Engineer: How does an antibody grip a helical surface where acidic side chains lie among exposed nonpolar groups? It has to complement the charges while covering the greasy patches. The target is a bacterial DUF433 domain-containing protein.

Target sequence: MSDRNIITIEPDKRAGKPCIRQMRITVYDVLAWLAAGMSHAEIVDDFPELTETDIRACLEFAADRNIL

Starting antibody Fv: VH: QVQLVESGGGVVRPGRSLRLSCAASGFTVSKYGMNWVRQAPGKGLEWVAYIRMIRDKKYYRDSVKGRFTISRDDSKNTLYLQMNSLRTEDTAVYYCARKDAILDPSFYLTQVLGVWGLGTTVTVSS VL: DIVMTQSPLSLSVTPGEPASISCRSSQSLVNVLGVNLLDWYLQKPGHSPQLLIYLASNRASGVPDRFSGSGSGTEYTLKISRVEAEDVGVYYCMQNYQTLLTFGQGTKLEIK

Predicted complex (target, then binder):
């Protein structure tokens, strides 16, 4: 479903935390927003460059690493 | 114990104002999205307003925009609904409700109205 | 606005018999990931609403397995396999597709 190319890790970006594509939004930023009660629609509204597929990639990334 | 208790309802004439309060206990109100939902006598549920914890963004149903304001006071752990220019169609029981995140079996993180208050009655009549 | 339409608006059921409530939305509630953003709530007499089913088919914590939800797109169904006296109340579907939430009109369930 989601592509491994969506999540990137670069040493000099957000202290090497996993980010979405070329953005400075981390996987953990997205997870924190969801946990705080923001819906997928609300996140996309605030960050129009994000898609539902990007959010799904964050959840899959976290699930694969037992973060969820 | 997580609990929400509304107050501030009453009987008022059209055009007047009321402020509803929703006192929270067992959790910090500023850490959750909070909603007001109303129910007119003999009618169904109707969403009214939502205040989001992140960026403090506020959302309203069209029929109350410009008249109602949702807010919170973190020092009192209380959610408010300021209702101005009240109309007879605003007559209802008003509930506050907390948005809760739930992870489904397929690892989709959704949000629901998981904690509800007891309701407070607003009657607008001439 | 997404309009939610429930049918029937009232049910009278003999204890132990099944009940079925349908909910139709004015547009699809399925997001790009294939998730059905439709929840069900129950309001028992004299009480506040409580979550019953989320994402069309998942039972909330503490909800008996005689309750089941199904459906996709614009049509959803709540079923009670064997109605009990404690199931009396008003059942609401609610779309969670938009930030601006809308409920169905409610279906009142009574014991015959």
């Amino acid at each position: 479903m989601s592509d491994r190319n969506i999540i990137t890790i670069e040493p000099d970006k957000r202290a090497g935390k996993p980010c979405i594509r070329q953005m400075r939004i981390t996987v953990y930023d997205v997870l924190a927003w969801l946990a705080a009660g923001m819906s997928h629609a609300e996140i996309v509204d605030d960050f129009p460059e994000l898609t539902e597929t990007d959010i799904r990639a964050c959840l899959e990334f976290a699930a694969d690493r037992n973060i969820l | 114990q997580v609990q929400l208790v509304e107050s501030g309802g009453g009987v008022v004439r059209p055009g007047r104002s009321l402020r509803l309060s929703c006192a929270a206990s067992g959790f910090t109100v500023s850490k959750y999205g909070m909603n007001w939902v109303r129910q007119a006598p003999g009618k169904g549920l109707e969403w009214v307003a939502y205040i989001r914890m992140i960026r403090d963004k506020k959302y309203y149903r069209d029929s109350v925009k410009g008249r109602f304001t949702i807010s919170r006071d973190d020092s009192k752990n209380t959610l408010y609904l300021q209702m101005n220019s009240l109309r007879t169609e605003d007559t209802a029981v008003y509930y506050c409700a907390r948005k809760d995140a739930i992870l489904d079996p397929s690892f989709y993180l959704t949000q629901v109205l998981g904690v509800w208050g007891l309701g407070t009655t607003v009657t607008v009549s001439s | 606005d997404i309009v939610m339409t429930q049918s029937p608006l009232s049910l009278s059921v003999t204890p132990g018999e099944p009940a079925s409530i349908s909910c139709r939305s004015s547009q699809s509630l399925v997001n790009v990931l294939g998730v059905n953003l439709l929840d069900w709530y129950l309001q028992k007499p004299g009480h506040s609403p409580q979550l019953l089913i989320y994402l069309a088919s998942n039972r909330a914590s503490g909800v008996p397995d005689r309750f089941s939800g199904s459906g996709s797109g614009t049509e959803y169904t709540l079923k009670i396999s064997r109605v009990e006296a404690e199931d009396v109340g008003v059942y609401y579907c609610m779309q969670n597709y938009q930030t601006l939430l809308t409920f169905g009109q409610g279906t009142k369930l009574e014991i015959k």

Analyst: All the structures and binding outcomes here are computed, and none is measured. Numbering runs sequentially along each chain and follows no antibody scheme. Each mutant is compared with the current lead, initially the starting design.

Engineer: What happens with VH Gln111 to Lys, in CDR-H3?

Analyst: It ranks lower. The glutamine hydrogen-bonds to the backbone of target Leu34 and Met38 and rests against Gly37, Met38 and Ser39. The lysine mutant has no reliable pose. An amide can both donate and accept hydrogen bonds, so a longer, charged group that only donates may fit this backbone poorly.

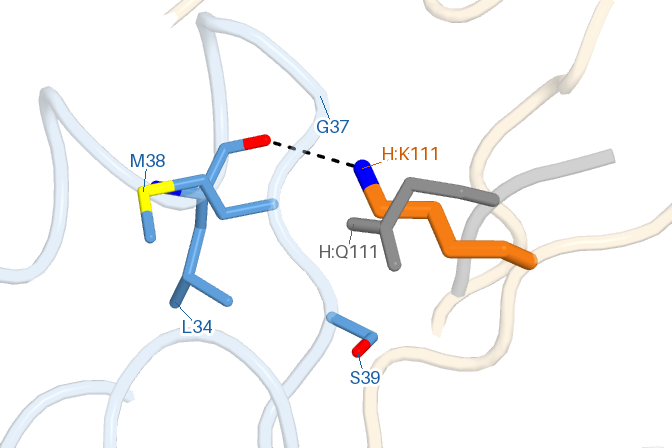
VH Gln111 to Lys, with the old side chain gray, the new one orange, and target Leu34, Gly37, Met38 and Ser39 blue. Here and below, any dashes link polar atoms that lie close in one sampled model; only those that persist from model to model count as bonds in the text.

Engineer: And VH Met53 to Trp, in CDR-H2?

Analyst: The ranking is essentially unchanged, so methionine stays. Either side chain lies against target Ala36. Elsewhere, VH Arg52 gains contact with target Glu42, while VH Lys57 loses its salt bridge to target Asp45 and VH Phe107 its backbone hydrogen bond to target Arg56. The larger ring brings no apparent net benefit.

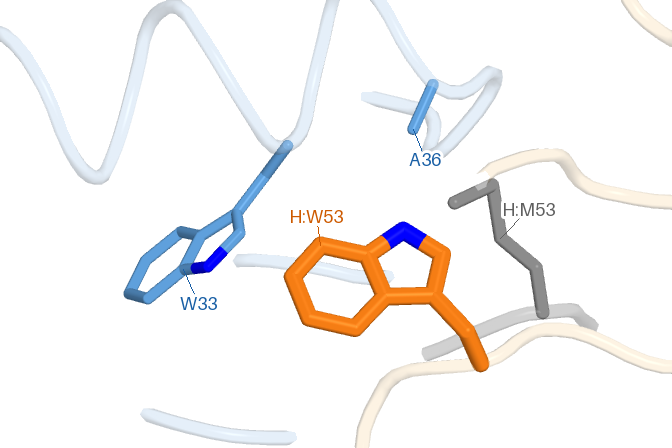
VH Met53 to Trp, with target Trp33 and Ala36.

Engineer: How does VH Gly33 to Asp fare, in CDR-H1?

Analyst: The calculation disfavors it. Glycine only grazes target Ala36, and the mutant's placement is uncertain. Aspartate may crowd the site or bring negative charge too near target Glu42.

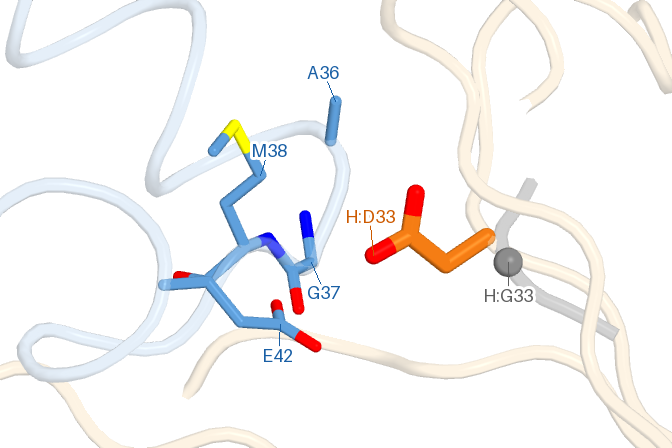
VH Gly33 to Asp, with target Ala36, Gly37, Met38 and Glu42.

Engineer: What about VH Asp56 to Gly, in CDR-H2?

Analyst: It underperforms in silico. The aspartate has no consistent target contact and the mutant no dependable pose, so contacts do not explain this. Possibly glycine loosens a loop whose neighboring residues do reach the target.

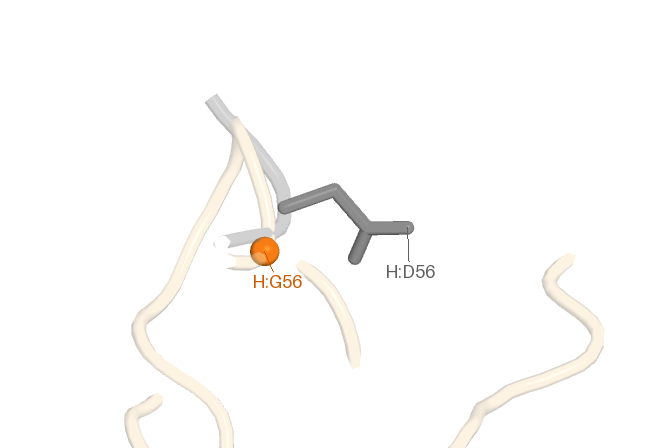
VH Asp56 to Gly, with no target residue close enough to be drawn.

Engineer: And VH Tyr108 to Thr, in CDR-H3?

Analyst: That ranks lower. Tyrosine lies against target His40, whereas the threonine mutant cannot be placed with confidence. A short, branched side chain probably cannot supply the ring's reach and broad face.

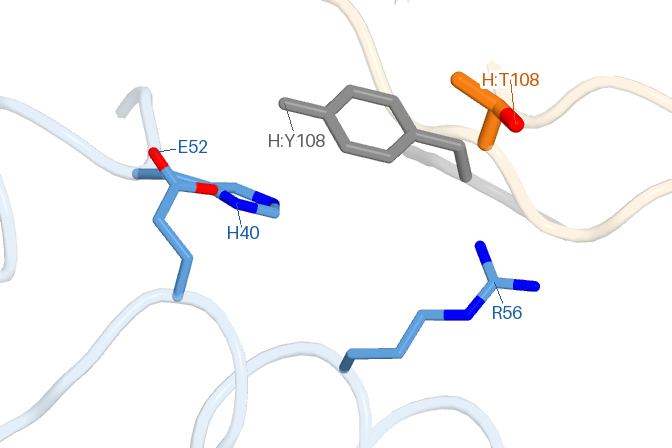
VH Tyr108 to Thr, with target His40, Glu52 and Arg56.

Engineer: What does VH Met53 to Pro do?

Analyst: It is disfavored. Methionine touches target Ala36, and the contacts with proline are unresolved. Since tryptophan is tolerated here, the likely trouble is the backbone: proline restricts its angles and removes an amide hydrogen, which could distort CDR-H2.

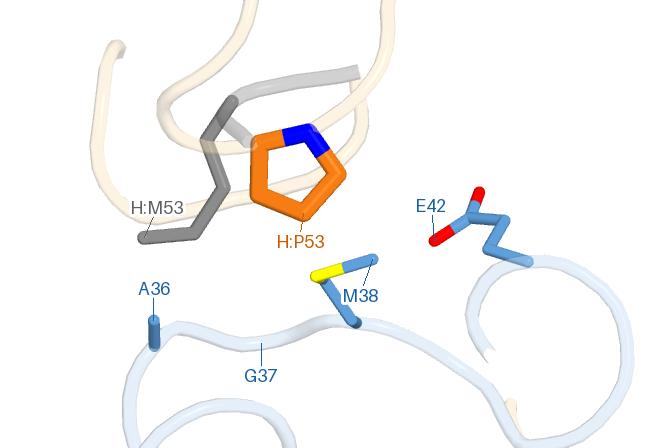
VH Met53 to Pro, with the old binder laid onto the new pose beside target Ala36, Gly37, Met38 and Glu42.

Engineer: How about VH Tyr50 to Trp, in CDR-H2?

Analyst: This mutant ranks below the current lead. Tyrosine both hydrogen-bonds to target Glu42 and leans on it. No trustworthy pose emerges for tryptophan, which is still aromatic but lacks the hydroxyl and may be too wide.

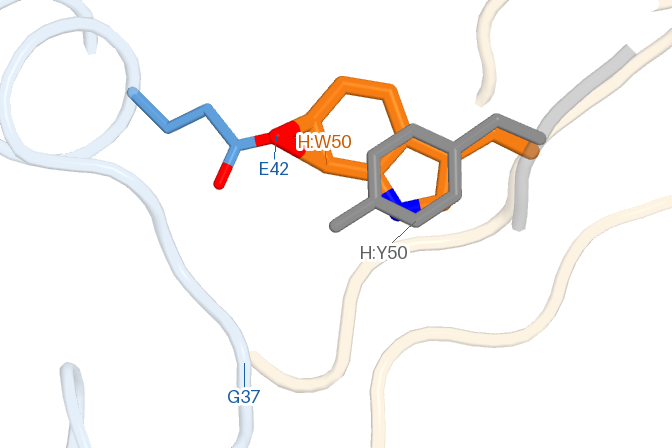
VH Tyr50 to Trp, with target Gly37 and Glu42.

Engineer: And VH Tyr108 to Leu?

Analyst: Leucine underperforms in silico. The tyrosine's contact with target His40 gives way to an uncertain arrangement. Together with threonine, this suggests that a flat aromatic face suits the histidine better than either a small polar group or aliphatic bulk.

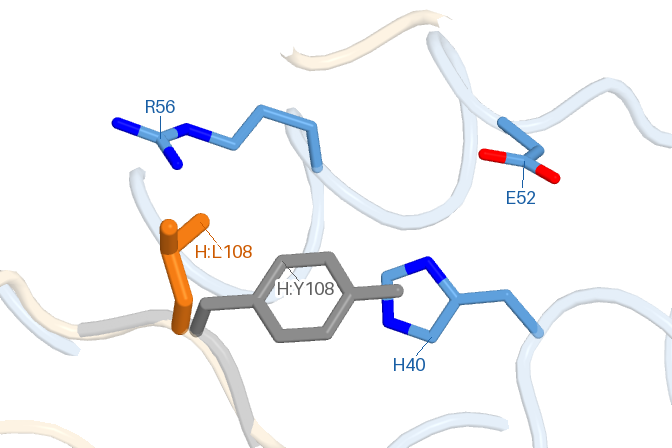
VH Tyr108 to Leu, with target His40, Glu52 and Arg56.

Engineer: What comes of VH Phe107 to Asn, next door?

Analyst: It ranks lower. Phe107 makes a backbone hydrogen bond to target Arg56, and the mutant has no well-defined pose. Asparagine has the same backbone groups, so that bond alone does not explain the result. The ring may help position CDR-H3 or cover nearby nonpolar surface.

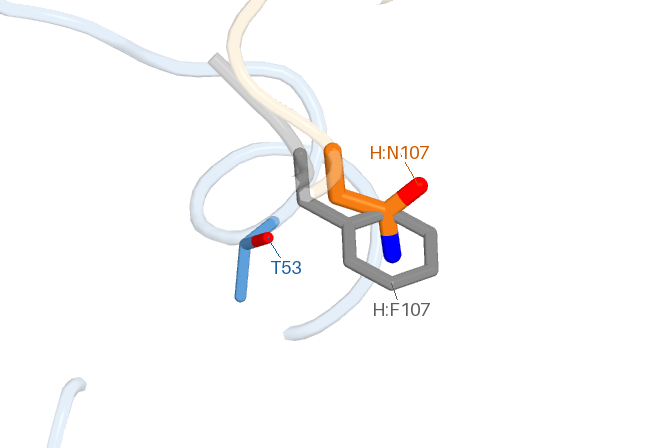
VH Phe107 to Asn, with the old binder laid onto the new pose beside target Thr53.

Engineer: And VL Thr99 to Lys, in CDR-L3?

Analyst: The calculation disfavors it. Threonine sits against target Glu42. Lysine might seem a natural partner for that acid, but no convincing complex is predicted. Perhaps the space suits a compact residue and leaves a long one unable to aim its charge.

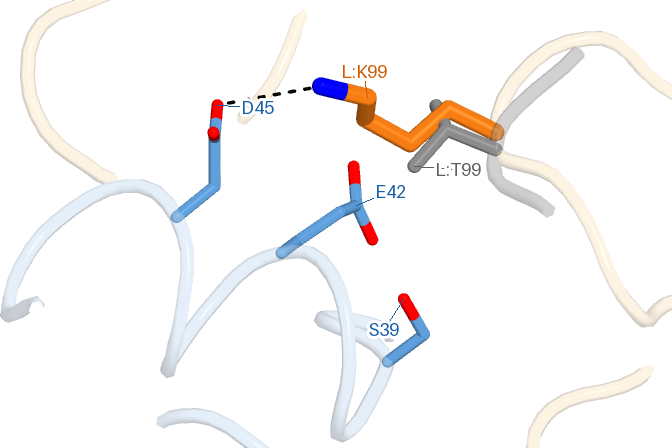
VL Thr99 to Lys, with target Ser39, Glu42 and Asp45.

Engineer: What about VH Lys99 to Tyr, in CDR-H3?

Analyst: It comes out about level, and lysine is kept. A salt bridge with target Glu42 is exchanged for a glancing touch on Gly37. VH Leu103 and Phe107 gain contact with target Leu59, and Phe107 with target Glu60, while VH Ser106 and Phe107 lose their backbone hydrogen bonds to target Arg56. The added packing may offset the polar losses.

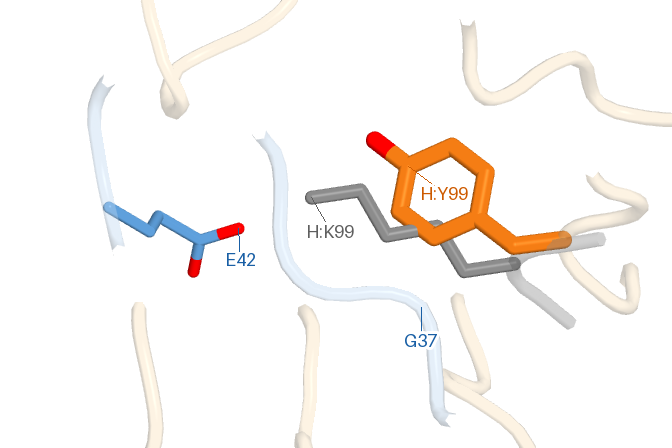
VH Lys99 to Tyr, with target Gly37 and Glu42.

Engineer: How does VH Gly33 to Trp compare?

Analyst: It ranks lower. Glycine's light touch on target Ala36 is replaced by no clear binding geometry. With both an acid and a large aromatic disfavored, lack of room is the simplest inference.

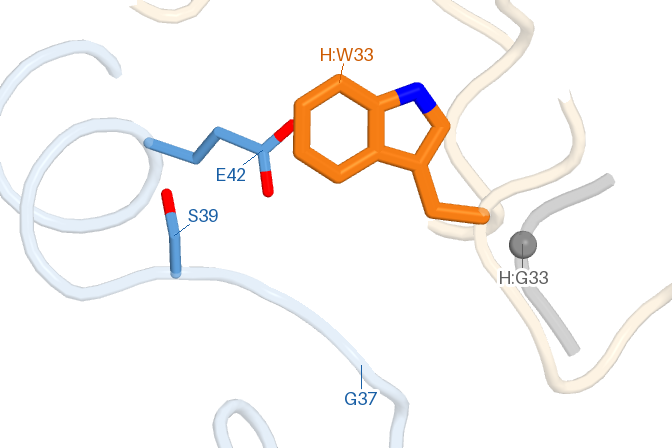
VH Gly33 to Trp, with target Gly37, Ser39 and Glu42.

Engineer: And VH Arg52 to Tyr, in CDR-H2?

Analyst: That substitution underperforms in silico. Arginine lies along target Met38 and forms a salt bridge with Asp46, serving nonpolar and acidic neighbors at once. Tyrosine's contacts are uncertain, but it cannot supply the positive charge.

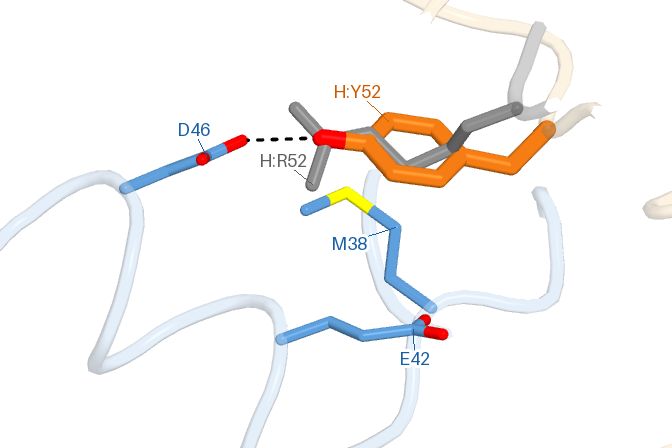
VH Arg52 to Tyr, with target Met38, Glu42 and Asp46.

Engineer: What happens with VL Val32 to Ser, in CDR-L1?

Analyst: It ranks higher and becomes the current lead. Valine presses against target Glu52, which serine only brushes. VH Leu103 and Phe107 gain contact with target Leu59, and Phe107 with target Glu60. The VH Lys57 salt bridge to target Asp45 and the Phe107 backbone bond to target Arg56 disappear. Those shifts also occur in mutants that rank level, so they are an incomplete explanation. A small polar residue may simply suit the carboxylate better, leaving it more hydrated.

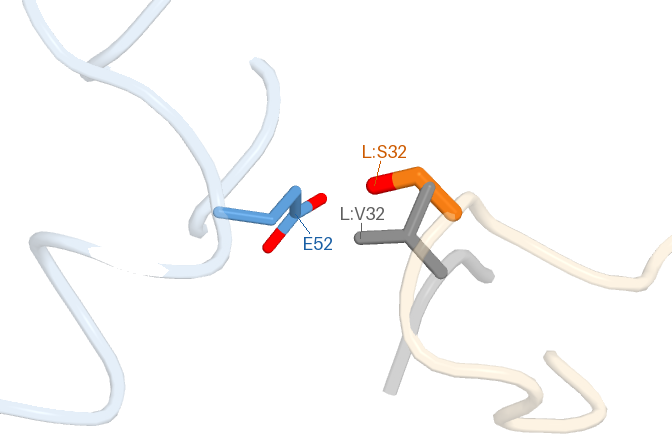
VL Val32 to Ser, with target Glu52.

Engineer: On that background, what about VH Tyr50 to Leu?

Analyst: It ranks far lower. In the current lead, tyrosine hydrogen-bonds to the backbone of target Gly37 as well as bonding to and packing against Glu42. The leucine mutant yields no credible pose. As tryptophan is also disfavored, the position seems to need a hydroxyl held at tyrosine's reach.

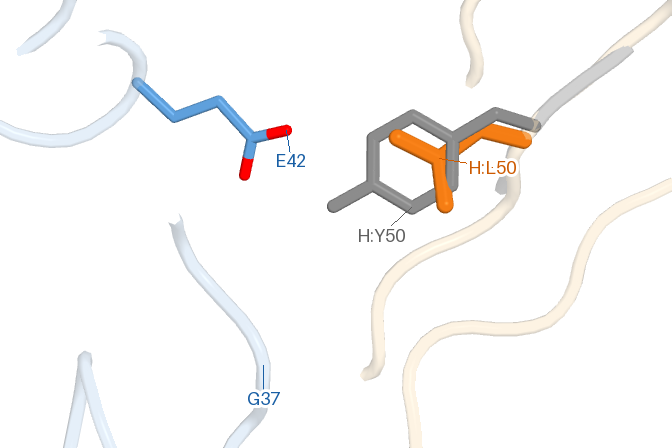
VH Tyr50 to Leu, with target Gly37 and Glu42.

Engineer: And VH Gln111 to Ser?

Analyst: Serine is disfavored by the calculation. It still touches target Gly37 but gives up the hydrogen bonds to the Leu34 and Met38 backbone and the packing against Met38 and Ser39. VH Tyr50 also loses its bond to target Gly37, and VH Leu103 its contact with target Leu59. New contacts from VH Ala101, VH Tyr108 and VL Asn31, to target Ala35, His40 and Glu52 respectively, do not compensate. Serine is probably too short to stand in for the amide.

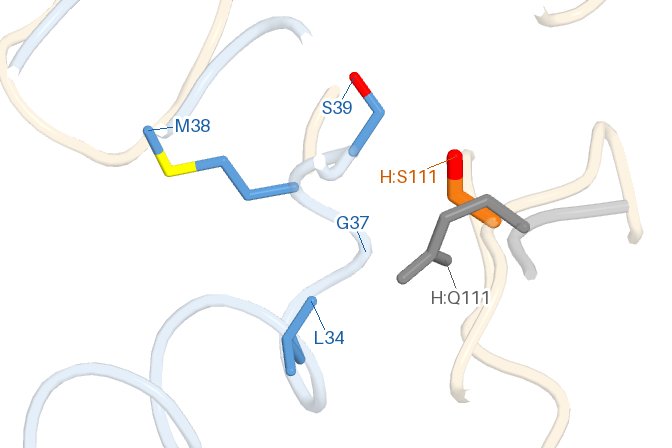
VH Gln111 to Ser, with target Leu34, Gly37, Met38 and Ser39.

Engineer: How does VH Leu109 to Val fare, in CDR-H3?

Analyst: It outperforms the current lead in silico and is carried forward. Like leucine, valine nestles against target Leu34 and Leu59 and makes a backbone hydrogen bond to His40, so these contacts do not account for the gain. Its smaller, beta-branched side chain may fit more easily or steady the loop.

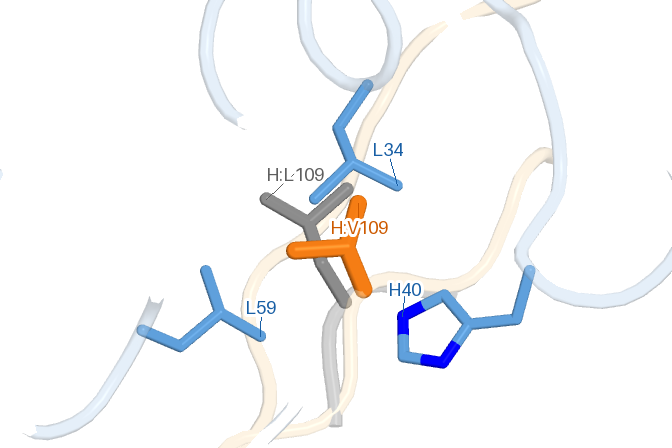
VH Leu109 to Val, with target Leu34, His40 and Leu59.

Engineer: Which design is best overall?

Analyst: The one combining VL Val32 to Ser with VH Leu109 to Val. It ranks far higher than the start, and its interface is predicted with moderate confidence.

Its sequence: VH: QVQLVESGGGVVRPGRSLRLSCAASGFTVSKYGMNWVRQAPGKGLEWVAYIRMIRDKKYYRDSVKGRFTISRDDSKNTLYLQMNSLRTEDTAVYYCARKDAILDPSFYVTQVLGVWGLGTTVTVSS VL: DIVMTQSPLSLSVTPGEPASISCRSSQSLVNSLGVNLLDWYLQKPGHSPQLLIYLASNRASGVPDRFSGSGSGTEYTLKISRVEAEDVGVYYCMQNYQTLLTFGQGTKLEIK

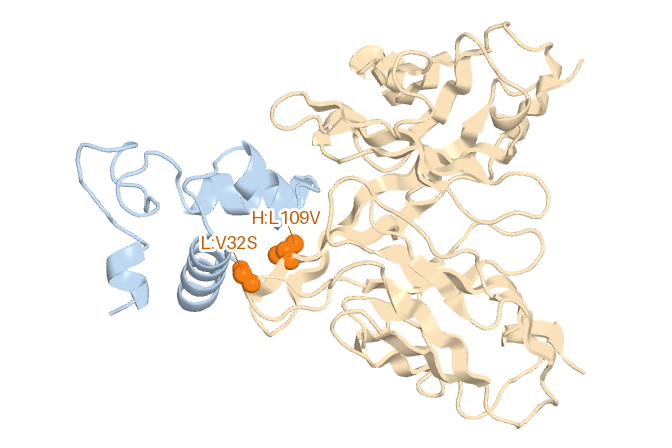
The whole final complex, with the target pale blue, the binder pale orange and side chains that differ from the start as orange spheres.

Engineer: So what does this target want from a binder?

Analyst: The predictions favor well-placed polar groups around the target's Gly37 to Ser39 loop: the VH Gln111 amide on the backbone of target Leu34 and Met38, and the VH Tyr50 hydroxyl by target Gly37 and Glu42. Glycine is preferred at VH position 33, whose backbone hydrogen-bonds to that of target Ala36 in the final model.

Positive charge meets the acids, with VH Arg52, Arg55 and Lys57 at target Asp46, and VH Arg52 and Lys99 at target Glu42. Of these, Arg52 resists replacement by tyrosine, while Lys99 tolerates it.

For packing, the models favor aromatic VH Tyr108 against target His40, aromatic VH Phe107 across target Arg56, Leu59, Glu60 and Ala63, and compact, nonpolar VH Val109 against target Leu34 and Leu59. VH Ile54 covers target Trp33, Ala36 and Met38, though no mutant tests it. Small, polar VL Ser32 is favored near target Glu52.

The predictions argue against proline at VH position 53, glycine at VH position 56, removing the CDR-H3 rings, and introducing lysine at VH position 111 or VL position 99, however acidic the target looks.